# Designing a minibinder for a polymerase beta nucleotidyltransferase domain

The surface covered by this 84-residue minibinder spans helices, strands and loops, mixing aromatic and methionine side chains with charged ones. It belongs to a bacterial polymerase beta nucleotidyltransferase domain-containing protein.

Target sequence: MDMECLKKEILKRLDPLEPEAIIIFGSHAWGNPGNDSDLDIYVVTNDDFIPQNYKEKKEITLKVSRAIRDLQRHIPIDIMTHTKKMHQKFVEMNTLFSQSIMQKGIRLK

Starting binder: MKRKFKVTIESHGGISEIAPFPDNVEALELKTNFDELTDEQRAEVLILLQEKFYLVAKEGYKNAEGVVRNDKGKVVMRISIEEV

Predicted structure:
């Protein structure tokens, strides 16, 4: 499956969740991906709250992961998430990590 | 063999240690009392945890650490991830 087809398949599965953003980052966005490189995607969900704990944070990521699980069985995809409210704080923190995603990431949505 | 990490979270509620991951991240629910944090501090902790996990898992770092501070500059939480 080529990258343009993969992007379309990701969008198709995530659109029902109405995500605020979908961004490819990591080696596929700014590096020379190796044969074993996972496709890293960052998804800003449509939720507007701050999770109460790490378990609740993981549950948000799992909801997104379930939507693409059939792709993940064949293609190594790693998912990071933030809610809308978490994303705002993530950008405001302006770490090298957040700068890399926001400046060098490839937006699907 | 999977890479193994010791995750330590130090806060007013005590120190929490988490079993080697990534498969066991649910154990992160140990003695960390997120209720003592403001909403902004809680967001910072959760953002740092995700970022530090990514650095050690994907960027090859052997360890990573971060701190969360209150308005007076006092550290209210330390996060340490160390390969074992």
């Amino acid at each position: 499956m080529d990258m343009e087809c993969l992007k379309k398949e990701i969008l198709k599965r995530l659109d029902p969740l109405e995500p605020e953003a979908i961004i490819i980052f990591g080696s596929h966005a700014w590096g020379n991906p190796g044969n074993d490189s996972d496709l890293d995607i960052y998804v800003v969900t449509n939720d507007d709250f701050i999770p109460q704990n790490y378990k609740e944070k993981k549950e948000i990521t799992l909801k997104v992961s379930r939507a693409i699980r059939d792709l993940q069985r064949h293609i190594p995809i790693d998912i990071m998430t933030h809610t809308k409210k978490m994303h705002q704080k993530f950008v405001e923190m302006n770490t090298l990590f957040s700068q890399s995603i926001m400046q060098k990431g490839i937006r699907l949505k | 063999m999977k890479r193994k990490f010791k995750v330590t979270i130090e806060s007013h509620g005590g120190i929490s240690e988490i079993a080697p991951f990534p498969d066991n991240v649910e154990a992160l629910e140990l003695k960390t009392n997120f209720d003592e944090l403001t909403d902004e501090q809680r967001a910072e902790v959760l953002i740092l945890l995700q970022e530090k996990f990514y650095l050690v898992a994907k960027e090859g770092y052997k360890n990573a650490e971060g701190v969360v501070r209150n308005d007076k500059g006092k550290v209210v939480m330390r996060i340490s991830i160390e390969e074992v």

Nothing here is assayed: all structures and effects on binding are model predictions. Each round makes one change to the working design, the best so far, and is judged against it. Only improvements carry forward.

## 1. Q to E at position 50

Changing Q to E at position 50, in binder helix 2, increases predicted affinity. The glutamine hydrogen-bonds to target K57, H82 and the T81 backbone. Glutamate gives up the T81 bond but keeps H82, still rests against M80 and forms a salt bridge with K57. That charge pairing probably explains the gain, and E50 joins the working design.

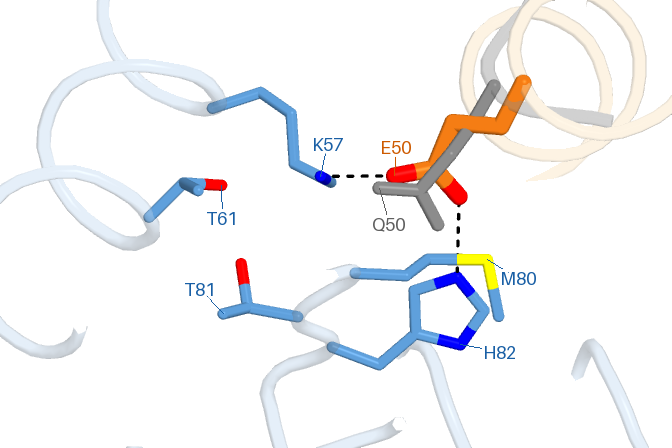
Q (gray) to E (orange) at position 50, with target K57, M80, T81 and H82 in blue. In every panel, a dashed line is a polar contact in that particular model; the description keeps to bonds found in a majority of the models.

## 2. E to L at position 50

With E to L at position 50, the binder scores far below the working design. Leucine can replace neither the salt bridge to target K57 nor the hydrogen bond to H82, and the model cannot place the binder reliably.

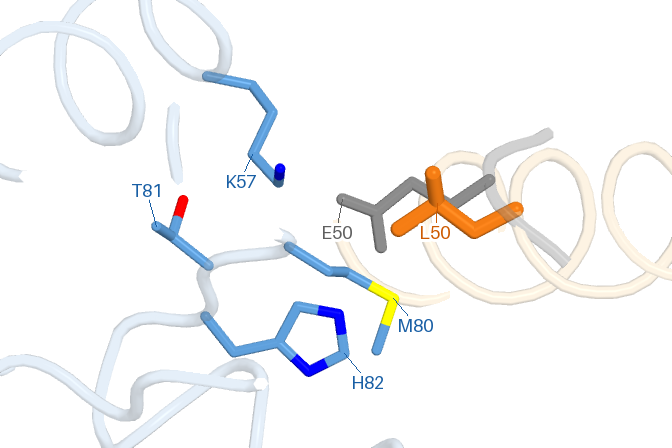
E to L at position 50, overlaid on the earlier pose beside target K57, M80 and H82.

## 3. E to A at position 50

Predicted affinity decreases sharply with E to A at position 50. The binding position is again uncertain. Since large and small nonpolar residues both fail, the polar links to target K57 and H82 appear to be what matters.

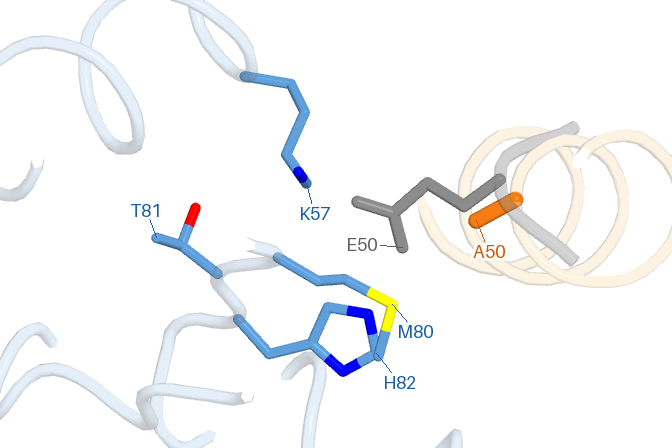
E to A at position 50, overlaid on the earlier pose beside target K57, M80 and H82.

## 4. R to E at position 42

Swapping R to E at position 42, in helix 2, makes binding less likely, by the model. Arginine lies against target I50 and Q52 and hydrogen-bonds to the P51 backbone. Glutamate cannot donate that bond and only grazes Q52.

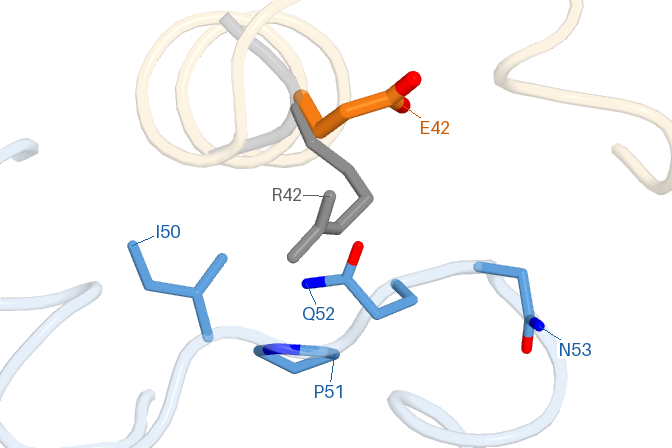
R to E at position 42, near target I50, P51 and Q52.

## 5. V to I at position 75

The loop change V to I at position 75 scores above the working design and is kept. Neither residue holds a target contact. Elsewhere, binder F21 meets target Y54, the binder's P22 backbone bonds to target K58, and binder K58 settles against target D38. Any effect is presumably indirect.

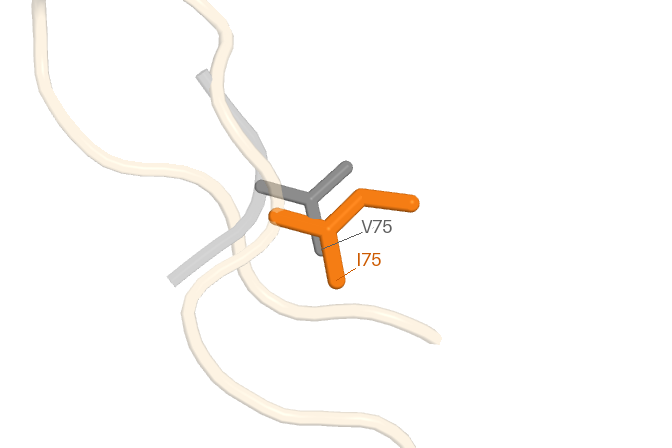
V to I at position 75, with no target residue close enough to show.

## 6. E to D at position 44

Shortening E to D at position 44, in helix 2, decreases predicted affinity. Glutamate leans on target K89, while aspartate forms a salt bridge with it. Losses elsewhere, including binder P22's bond to target K58, may outweigh the new pairing.

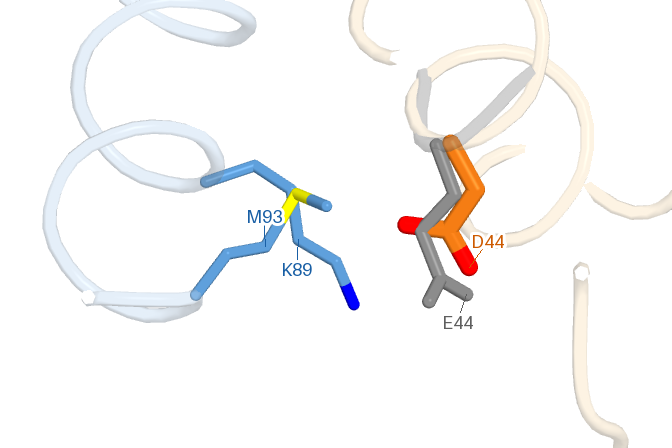
E to D at position 44, with target K89 and M93.

## 7. E to L at position 50

Tried with I75 present, E to L at position 50 scores far below the working design. As in round 2, the group that engages target K57 and H82 is gone, and no dependable binding arrangement emerges.

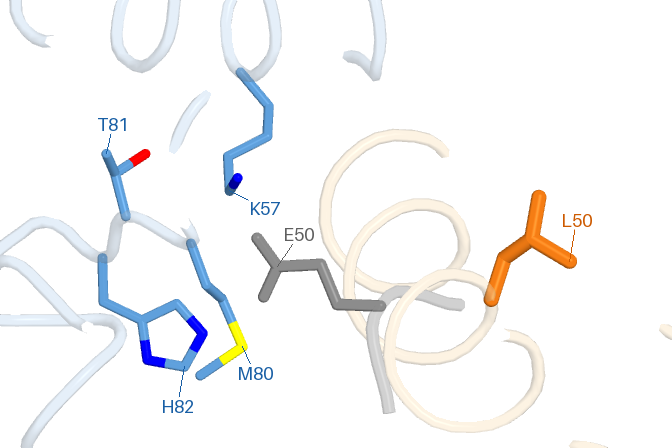
E to L at position 50, superimposed on the earlier pose with target K57, M80 and H82.

## 8. E to W at position 40

E to W at position 40, in helix 2, leaves the design much less likely to bind, by the model. Glutamate pairs with target K89, despite the like charge of E92 nearby. With tryptophan the binder docks differently, setting the ring against target P51 and K57. Lost charge, added bulk or both could be responsible.

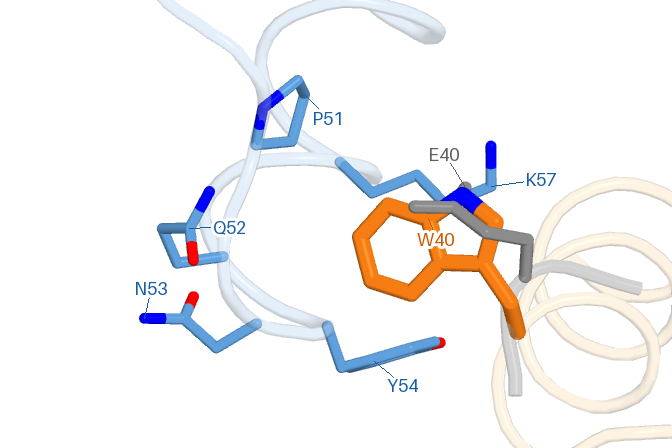
E to W at position 40, with the old binder overlaid on the new pose near target P51, Y54 and K57.

## 9. E to L at position 59

Predicted affinity decreases with E to L at position 59. This loop position has no stable target contact before or after. Binder F21, P22 and V25 lose contacts with target Y54, K58 and K55 respectively, for no evident local reason.

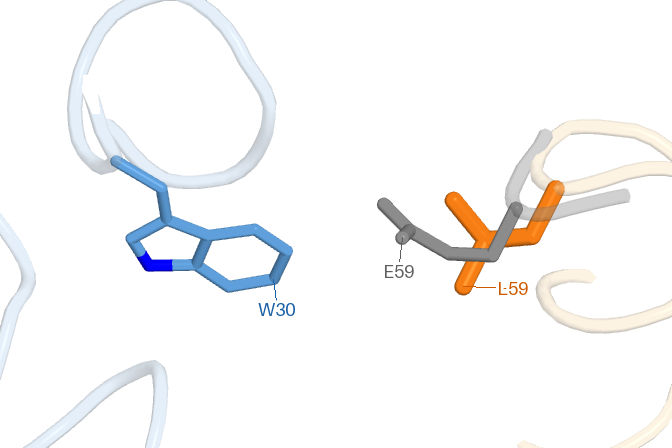
E to L at position 59, with target W30.

## 10. L to M at position 48

The variant with L to M at position 48, in helix 2, scores below the working design. Leucine sits against target M93, whereas methionine finds no lasting contact. The branched, less flexible side chain may fit better.

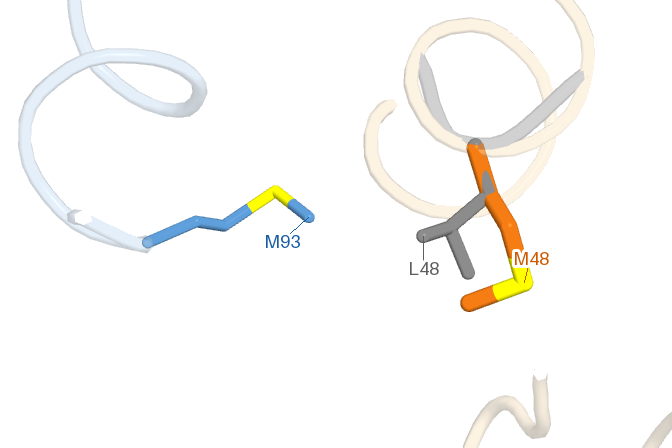
L to M at position 48, beside target M93.

## 11. E to R at position 59

By the model, E to R at position 59 makes binding less likely. Neither residue engages the target consistently. Binder I47 and E50 gain contacts while F21, P22 and V25 lose some. Glutamate outperforms both replacements, but direct contacts do not explain why.

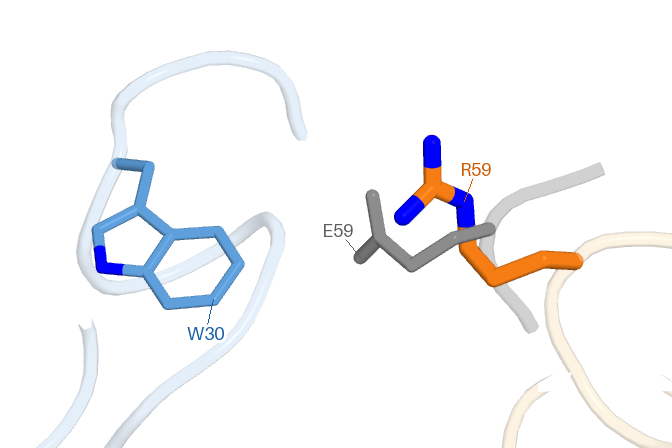
E to R at position 59, with target W30.

## 12. L to D at position 46

L to D at position 46, in helix 2, brings a large decrease in predicted affinity. Leucine nestles among target P51, Y54 and K57. Aspartate keeps only K57, now with a salt bridge, and the binder shifts. An ion pair seems a poor trade for hydrophobic coverage here.

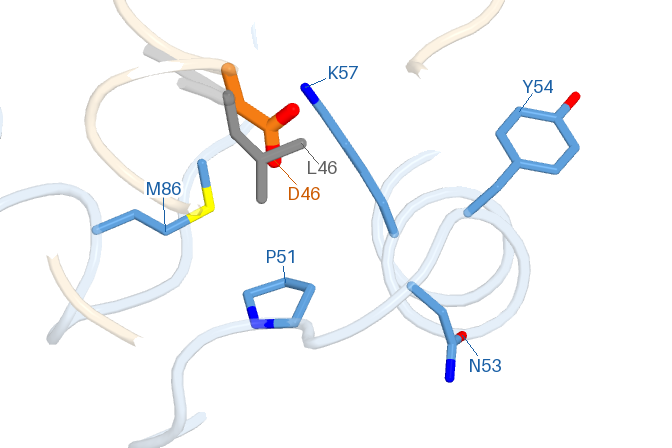
L to D at position 46, among target P51, Y54 and K57.

## 13. R to S at position 42

With R to S at position 42, the binder scores below the working design. Serine merely brushes target I50, losing arginine's hold on Q52 and the P51 backbone. Together with round 4, this suggests the position needs a long hydrogen-bond donor.

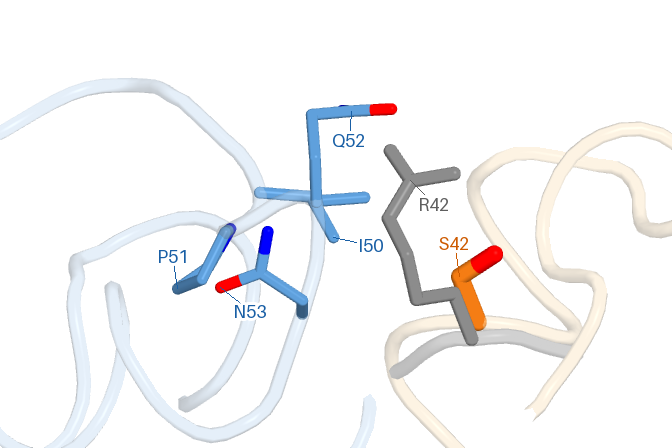
R to S at position 42, near target I50, P51 and Q52.

## 14. K to Q at position 58

Changing K to Q at position 58, in binder helix 2, makes binding far less likely, by the model. Lysine forms salt bridges with target D38, D40 and D78. Glutamine retains only D78, touching it and hydrogen-bonding to it. This acidic cluster apparently needs a positive partner.

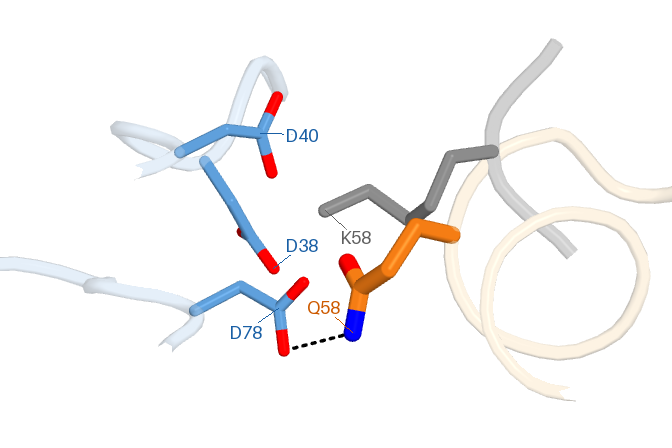
K to Q at position 58, facing target D38, D40 and D78.

## 15. P to D at position 22

The loop change P to D at position 22 scores about level with the working design and is not kept. Proline touches target Y54 and bonds through its backbone to target K58; aspartate does neither. Those contacts may be dispensable, or offset as binder L30 reaches target Y54.

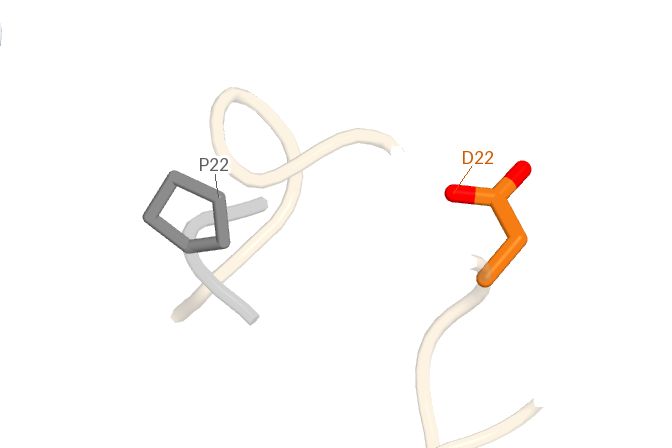
P to D at position 22, with the old binder overlaid on the new pose and no target residue in range.

## 16. L to Y at position 46

Predicted affinity increases with L to Y at position 46, and Y46 enters the working design. Tyrosine keeps leucine's contact with target Y54, trades P51 and K57 for N53 and M86, and hydrogen-bonds to the Y54 backbone. Unlike aspartate, it offers a broad nonpolar face as well as a polar tip, which plausibly accounts for the gain.

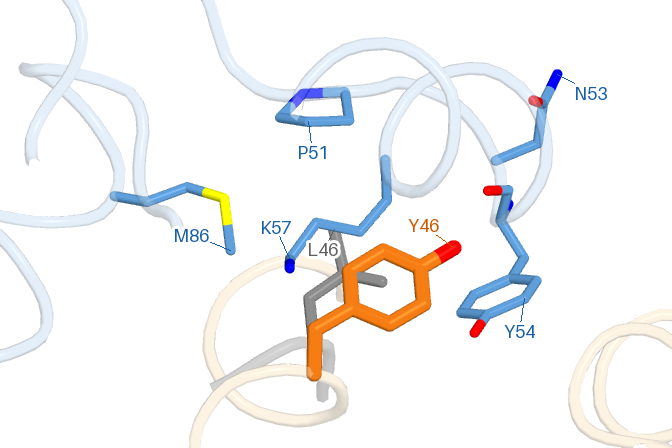
L to Y at position 46, among target N53, Y54 and M86.

## 17. V to A at position 45

Trimming V to A at position 45, in helix 2, decreases predicted affinity. Neither residue has a persistent target contact. Binder R42 and Y46 gain contacts, but helix 1 loses some with target N53 and Y54. Valine may help position the binder's helices.

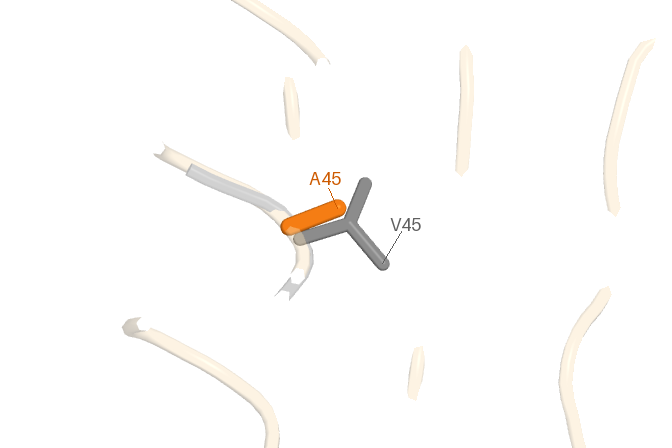
V to A at position 45, with no target residue in range.

## 18. K to N at position 52

K to N at position 52, also in helix 2, scores below the working design. Neither side chain holds on to the target, so the contacts offer no explanation. Asparagine's weaker preference for helices is one possibility.

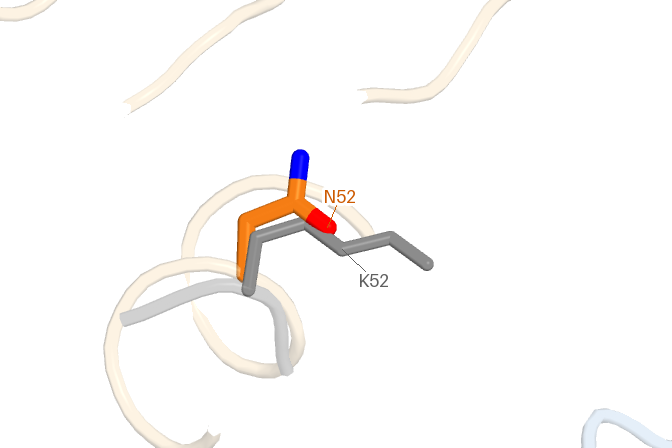
K to N at position 52, with no target residue close enough to show.

## What this target wants from a binder

The best design carries E50, I75 and Y46. It scores far above the start, and its interface is predicted with confidence.

Final binder: MKRKFKVTIESHGGISEIAPFPDNVEALELKTNFDELTDEQRAEVYILLEEKFYLVAKEGYKNAEGVVRNDKGKIVMRISIEEV

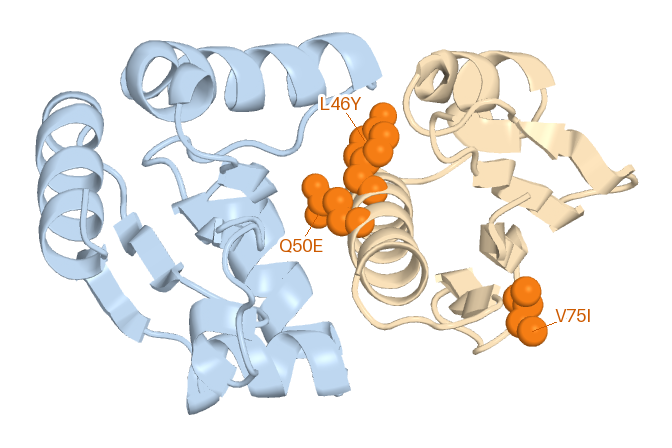
The final complex, with the target pale blue, the binder pale orange and side chains that differ from the start as orange spheres.

The predictions favor an interface carried by binder helix 2, with glutamate at 50 for target K57 and H82, and lysine at 58 for target D38, D40 and D78. They prefer glutamates at 40 and 44 beside target K89, and a long arginine at 42 reaching target Q52.

Between these charges, they favor tyrosine at 46 against target N53, Y54 and M86, and leucine at 48 against M93. Binder I47, E51 and Y54 also cover the patch around target F90, T95 and F97, though alternatives are untested. Away from direct contact, binder V45, K52, E59 and I75 are preferred over the alternatives tried.

By the model, the changes most worth avoiding are removing the charge at 50 or 58, putting tryptophan at 40, and placing a short acidic side chain at 46.